# Reshaping a minibinder against a Gloeobacter violaceus isomerase

The binder covered a mostly helical surface where leucines, alanines and a tyrosine lay among polar and charged side chains. This patch belonged to 1-(5-phosphoribosyl)-5-[(5-phosphoribosylamino)methylideneamino] imidazole-4-carboxamide isomerase from Gloeobacter violaceus.

Target sequence: MDIIPAIDILDGRCVRLYQGNYQLAETYGEDPVAVACNWAKLGAPRLHVVDLDGARQGMPVHLDALEAIVTQVPCPVQFGGGLRSIEAVSAVLDRGVDRVILGTAAVENPALIRECCERFGGRIAVGLDARGGQVAVRGWRETSEVEVTELAGEMEKLGVSAIVYTDILKDGTLTGPNLVELQRLTDAVKVPIIASGGVGTLADVLYLLALEPRGLQGVIIGRALYTGDVDLAEALRAAGPSRWQDLPPDDVAFA

Starting binder, 63 residues: SFIEKLEELAEQLPLLTERQDFQNIIQIFFEFIQTEEGKNEDAAKELRDKAQEVINMFRKLNQ

All complex structures were predicted, and effects on binding were computed from them rather than measured.

The binder's second helix laid Phe22, Ile25, Ile26, Phe29, Phe30, Phe32 and Ile33 over a hydrophobic stretch around target Leu206 and Tyr207. Its third helix added packing from Ile55 and hydrogen bonds from Gln52. Binder Glu18, Arg48 and Arg59 formed salt bridges with target Arg237, Asp204 and Glu234, respectively.

Each design was built from, and compared with, the best so far, called the working design.

## 1. Glutamate 18 to valine

With glutamate 18 changed to valine, the binder's predicted hold on the target was far weaker. Glu18, in the second helix, had paired with target Arg237 despite lying near the like-charged Glu234. Valine made no lasting contact, and contacts with target Gln183 disappeared too. New packing by binder Arg19 against target Trp244 and Leu247 apparently could not compensate.

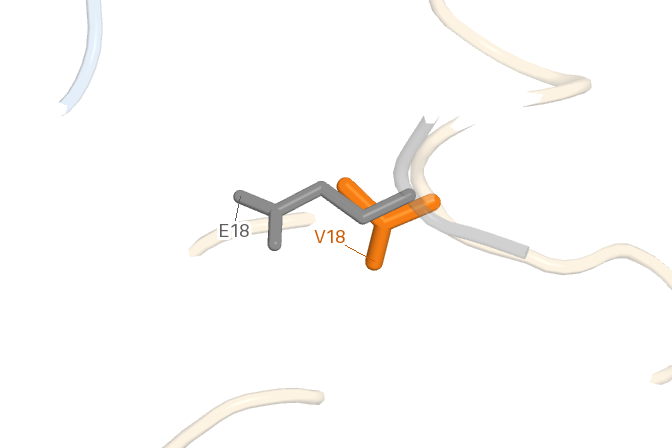
Glutamate 18 (gray) to valine (orange), with the old binder overlaid on the new pose and no target residues (blue elsewhere) near enough to draw. Dashes in these pictures mark polar contacts in a single prediction; the text counts only contacts that most of the models share.

## 2. Phenylalanine 30 to valine

Changing phenylalanine 30 to valine hurt predicted binding badly. The ring had rested on target Pro213, whereas valine met Leu202 and Ala203 as the binder shifted. Binder Phe22 lost target Leu206, and binder Ile33 lost target Gln183 and Leu211, suggesting that the large ring had helped position the second helix.

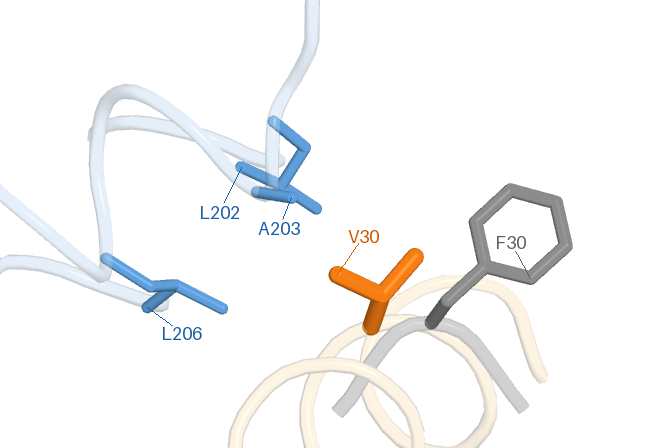
Phenylalanine 30 to valine near target Leu202, Ala203 and Leu206, with the old binder overlaid on the new pose.

## 3. Glutamine 20 to glutamate

Against the working design, glutamine 20 to glutamate won on predicted binding and was carried forward. This added a negative charge to the second helix, but neither side chain consistently touched the target, so the contacts did not explain the gain.

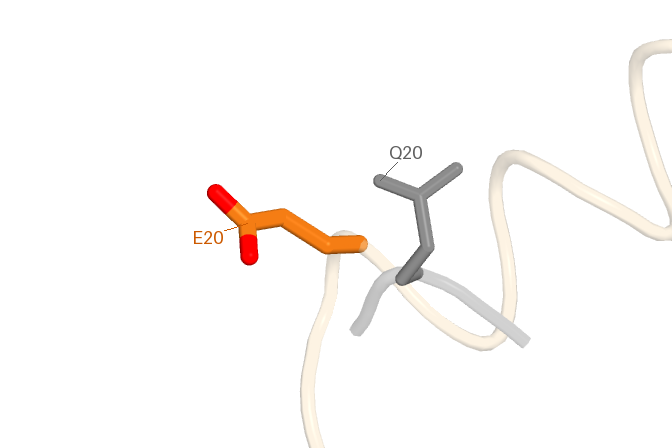
Glutamine 20 to glutamate, with no target residue near enough to draw.

## 4. Glutamine 27 to glutamate and arginine 59 to leucine

With glutamine 27 changed to glutamate and arginine 59 to leucine, modelled binding worsened. Position 27 had no stable target partner in either form. In the third helix, Leu59 still touched target Glu234 but could not replace arginine's salt bridge. That loss was a plausible cause, though neither change was tested alone.

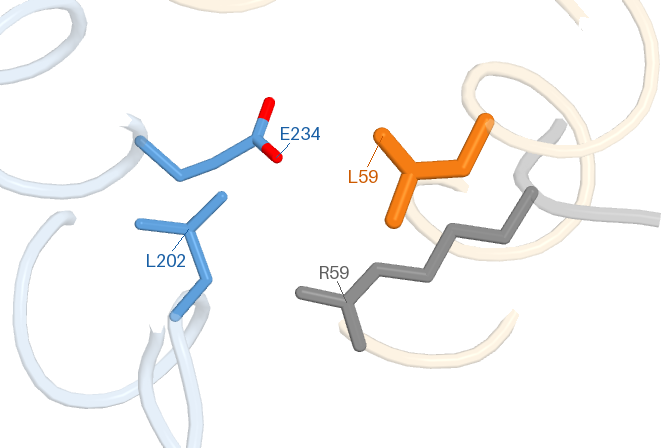
Arginine 59 to leucine beside target Leu202 and Glu234.

## 5. Glutamine 52 to proline

The glutamine 52 to proline variant was predicted to bind far worse. Gln52 had hydrogen-bonded to target Thr201 and the backbone of Ala203, while the variant could not be placed reliably. Proline lacks both glutamine's side-chain amide and a backbone NH, so it probably removed those bonds and strained the third helix.

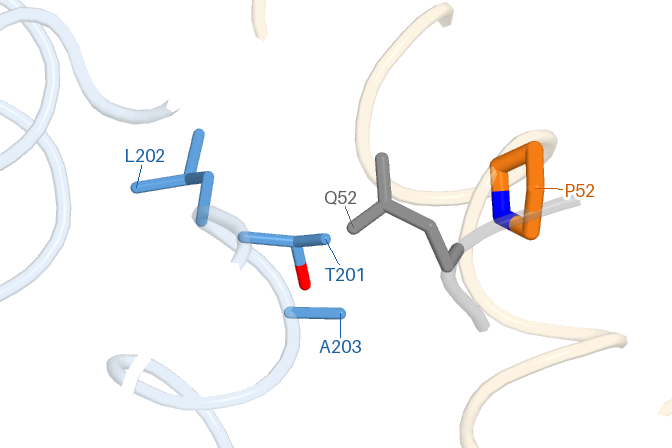
Glutamine 52 to proline beside target Thr201, Leu202 and Ala203.

## 6. Glutamate 31 to proline

In the glutamate 31 to proline variant, the computed hold on the target was much weaker. Glu31 had no regular target contact, yet replacing it left the binder's position uncertain. Proline likely distorted the second helix between the contacting rings of Phe30 and Phe32.

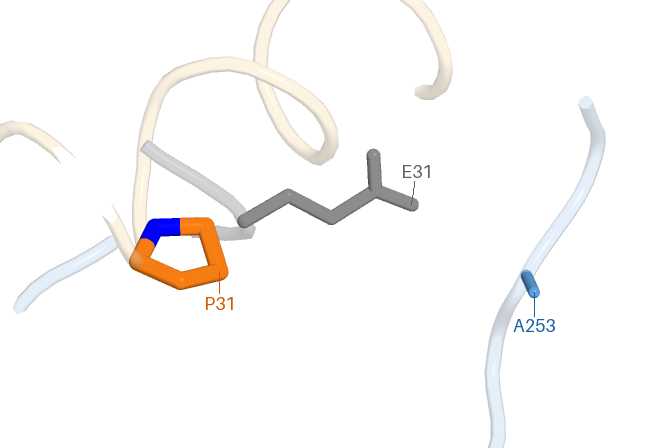
Glutamate 31 to proline near target Ala253, overlaid on the earlier pose.

## 7. Glutamine 23 to serine and alanine 44 to valine

Changing glutamine 23 to serine and alanine 44 to valine helped predicted binding, and both entered the working design. Position 23 only grazed target Arg243 before and after. In the third helix, Val44 kept alanine's contact with target Tyr207 and also reached Leu179. Its extra methyl groups may have filled spare hydrophobic space, although the gain could be credited only to the pair.

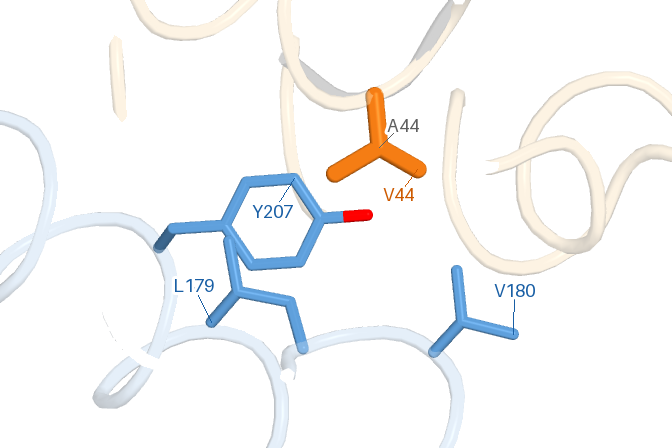
Alanine 44 to valine beside target Leu179, Val180 and Tyr207.

## 8. Phenylalanine 22 to leucine and phenylalanine 29 to tyrosine

Against the working design, phenylalanine 22 to leucine with phenylalanine 29 to tyrosine lost heavily on predicted binding. Leu22 kept target Leu206 but lost Leu202 and Ala238, while Tyr29 kept target Tyr207 but lost Leu206. The binder moved, also giving up target Pro213 and Leu211. The smaller side chain, the added hydroxyl or both may have unseated the second helix.

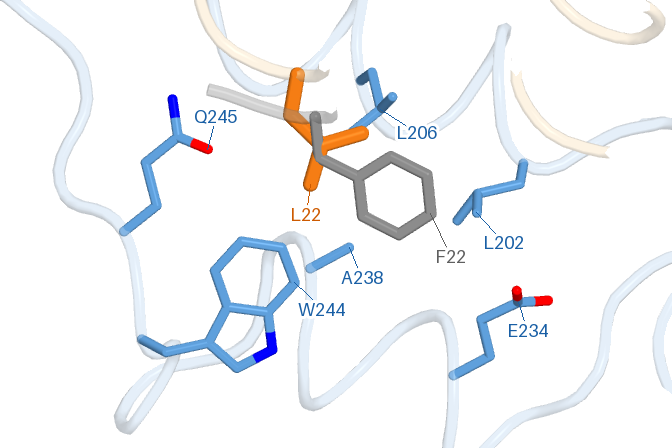
Phenylalanine 22 to leucine among target residues including Leu202, Leu206, Glu234 and Ala238.

## 9. Glutamine 34 to tyrosine

Computed binding worsened sharply with glutamine 34 changed to tyrosine. Gln34, late in the second helix, had only brushed target Arg214, and the variant found no convincing placement. A bulky ring may have crowded this edge, but the contacts left the cause unresolved.

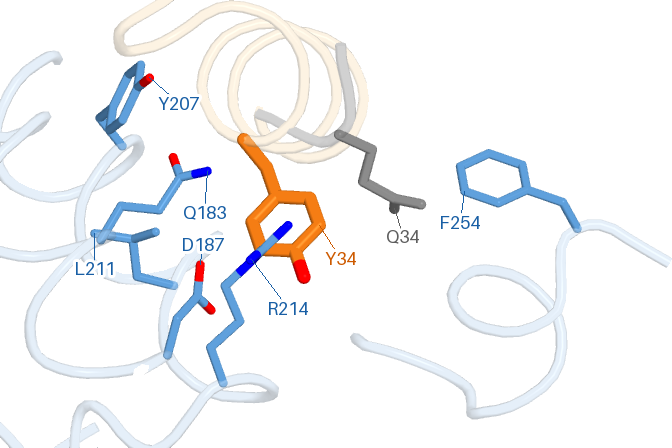
Glutamine 34 to tyrosine near target Gln183, Leu211 and Arg214, overlaid on the earlier pose.

## 10. Glutamine 52 to isoleucine

The glutamine 52 to isoleucine variant bound far worse in the model. Isoleucine still lay against target Thr201, but the hydrogen bonds to Thr201 and Ala203 were gone. A new bond from binder Arg48 to the backbone of target Leu174 did not make up the difference. Alongside the proline result, this suggested that the site needed glutamine's polar amide.

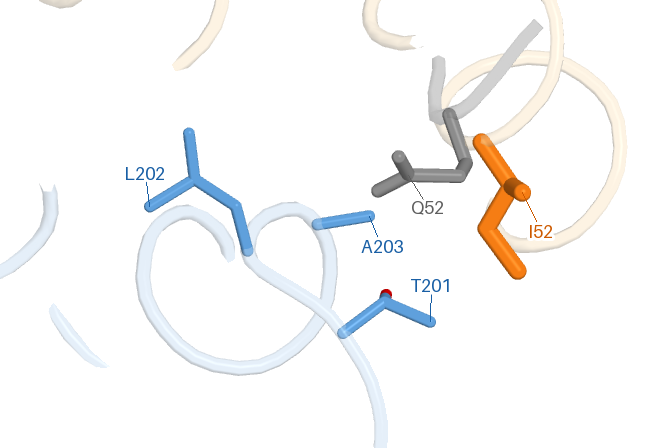
Glutamine 52 to isoleucine beside target Thr201, Leu202 and Ala203.

## 11. Isoleucine 33 to leucine and glycine 38 to serine

With isoleucine 33 changed to leucine and glycine 38 to serine, the predicted hold was stronger, and both changes were kept. Leu33 preserved packing against target Tyr207, Ala210 and Leu211 and added Gln183, while its backbone hydrogen bond switched from Gln183 to Arg214. In the binder's loop, Ser38 hydrogen-bonded to target Gln183, which glycine had only skimmed. Either change, or both, may have tightened this edge.

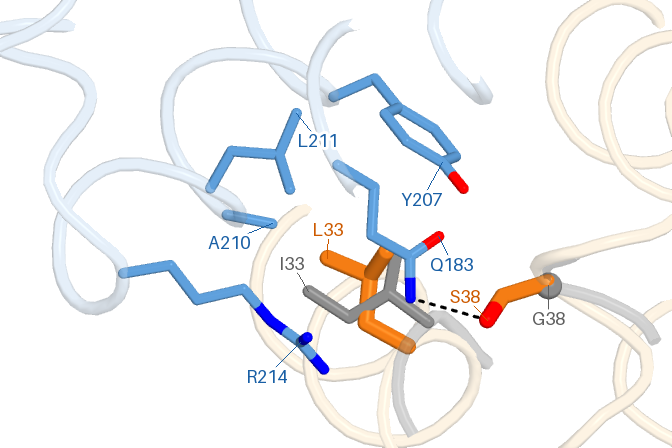
Isoleucine 33 to leucine and glycine 38 to serine, with target Gln183, Tyr207, Ala210, Leu211 and Arg214.

## 12. Phenylalanine 22 to asparagine and serine 38 to lysine

Changing phenylalanine 22 to asparagine and serine 38 to lysine severely hurt modelled binding. Phe22 had covered target Leu202, Leu206, Glu234 and Ala238, and Ser38 had bonded to target Gln183. No dependable arrangement emerged afterward. Polar asparagine seemed ill suited to that largely hydrophobic patch, though the long, charged lysine could also have contributed.

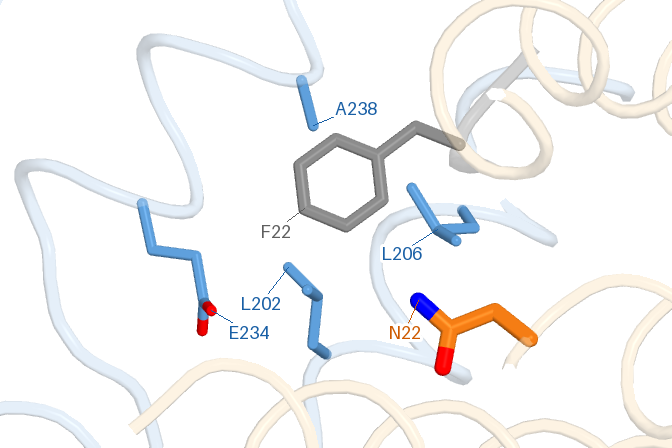
Phenylalanine 22 to asparagine near target Leu202, Leu206, Glu234 and Ala238, overlaid on the earlier pose.

## 13. Phenylalanine 32 to glutamine

Phenylalanine 32 to glutamine fell far behind the working design on predicted binding. This second-helix ring had leaned against target Tyr207, and without it the binder had no clear position. A flexible, polar amide was probably a poor substitute for packing between aromatic rings.

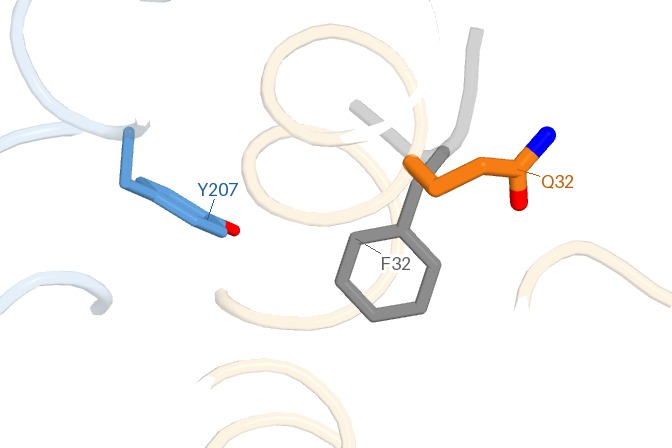
Phenylalanine 32 to glutamine beside target Tyr207, overlaid on the earlier pose.

## 14. Leucine 33 to phenylalanine

Predicted binding worsened with leucine 33 changed to phenylalanine. The ring retained all of leucine's partners, and binder Ser38 gained a backbone hydrogen bond to target Gln183. However, binder Arg48 lost its bond to the backbone of target Thr175 and its packing against Ala203. Accommodating the extra bulk may have loosened the fit elsewhere.

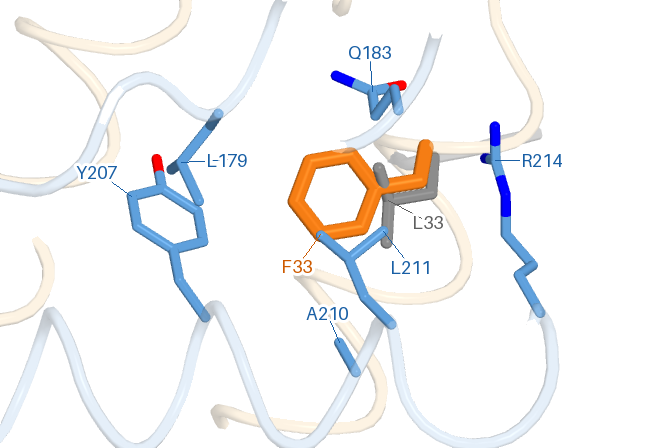
Leucine 33 to phenylalanine among target residues including Gln183, Tyr207, Leu211 and Arg214.

## 15. Phenylalanine 29 to leucine and arginine 48 to lysine

The variant combining phenylalanine 29 to leucine and arginine 48 to lysine was predicted to bind worse. Leu29 still met target Leu206 and Tyr207. Lys48 kept the salt bridge to target Asp204 but lacked the bond to the Thr175 backbone, and binder Leu33 lost its packing with target Gln183. Lysine's more limited hydrogen bonding or leucine's smaller surface could have been responsible.

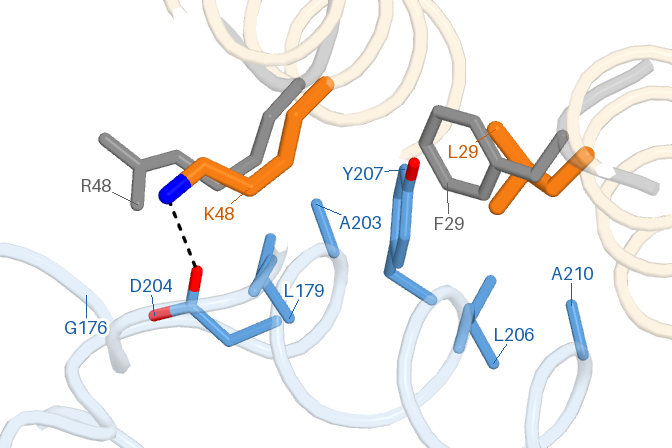
Phenylalanine 29 to leucine and arginine 48 to lysine near target Ala203, Asp204, Leu206 and Tyr207.

## 16. Isoleucine 25 to tryptophan

In the isoleucine 25 to tryptophan variant, the modelled hold was far weaker. Ile25, in the second helix, had sat against target Leu206, whereas the variant gave no trustworthy complex. Tryptophan was probably too large for a spot shared with several other binder side chains.

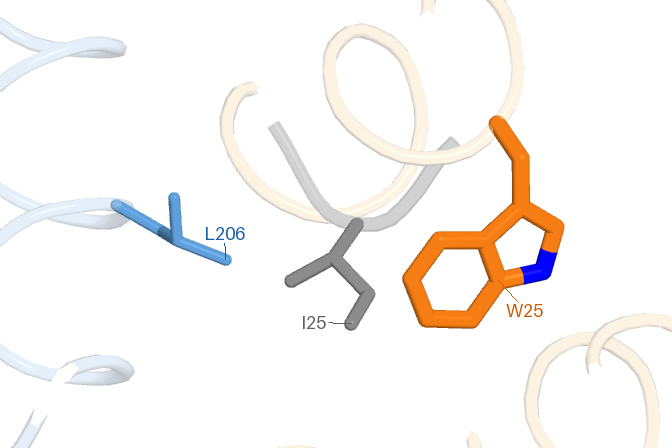
Isoleucine 25 to tryptophan beside target Leu206, overlaid on the earlier pose.

## 17. Arginine 19 to isoleucine

Changing arginine 19 to isoleucine hurt predicted binding. Arg19 had reached from the second helix to hydrogen-bond with Ser242 in a target loop. The shorter, nonpolar isoleucine made no persistent contact, which likely accounted for the decline.

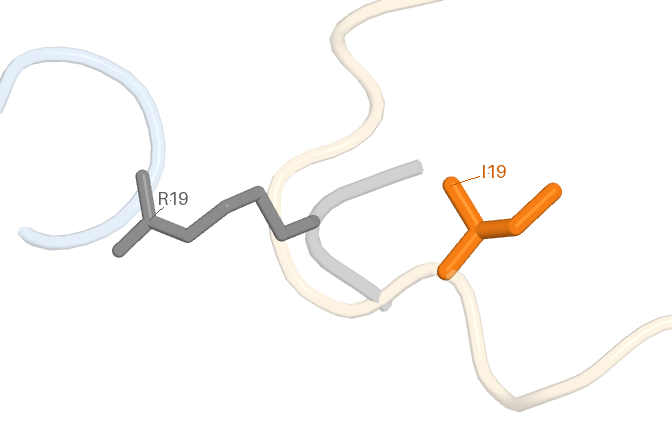
Arginine 19 to isoleucine, with the old binder overlaid on the new pose and no target residue near enough to draw.

## What the predictions favored

Design 11 was the best overall, with a confidently modelled interface and far better predicted binding than the start. It carried glutamine 20 to glutamate, glutamine 23 to serine, isoleucine 33 to leucine, glycine 38 to serine and alanine 44 to valine.

Final sequence: SFIEKLEELAEQLPLLTEREDFSNIIQIFFEFLQTEESKNEDAVKELRDKAQEVINMFRKLNQ

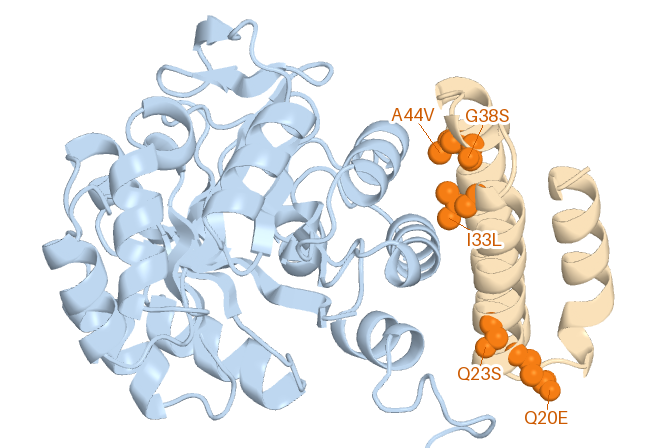
The final complex, with the target pale blue, the binder pale orange and side chains that differ from the start as orange spheres.

The predictions favored a closely fitted hydrophobic face over target Leu202, Leu206, Tyr207 and Pro213. On the binder, that meant phenylalanine at 30 and 32, and medium-sized aliphatic side chains at 25 and 33. Phe22, Phe29, Ser38 and Val44 were also favored, though only on evidence from paired changes.

Around that face, the models preferred polar partners: binder Glu18 for target Arg237, Arg19 for target Ser242, and Gln52 for target Thr201 and Ala203. Paired changes more tentatively supported keeping binder Arg48 and Arg59 opposite target Asp204 and Glu234, while binder Glu20 helped for no evident reason.

The predictions argued against prolines within the binding helices, bulky rings at binder positions 25, 33 and 34, smaller or polar replacements for the contacting phenylalanines, and hydrophobic substitutes for side chains that formed salt bridges or hydrogen bonds.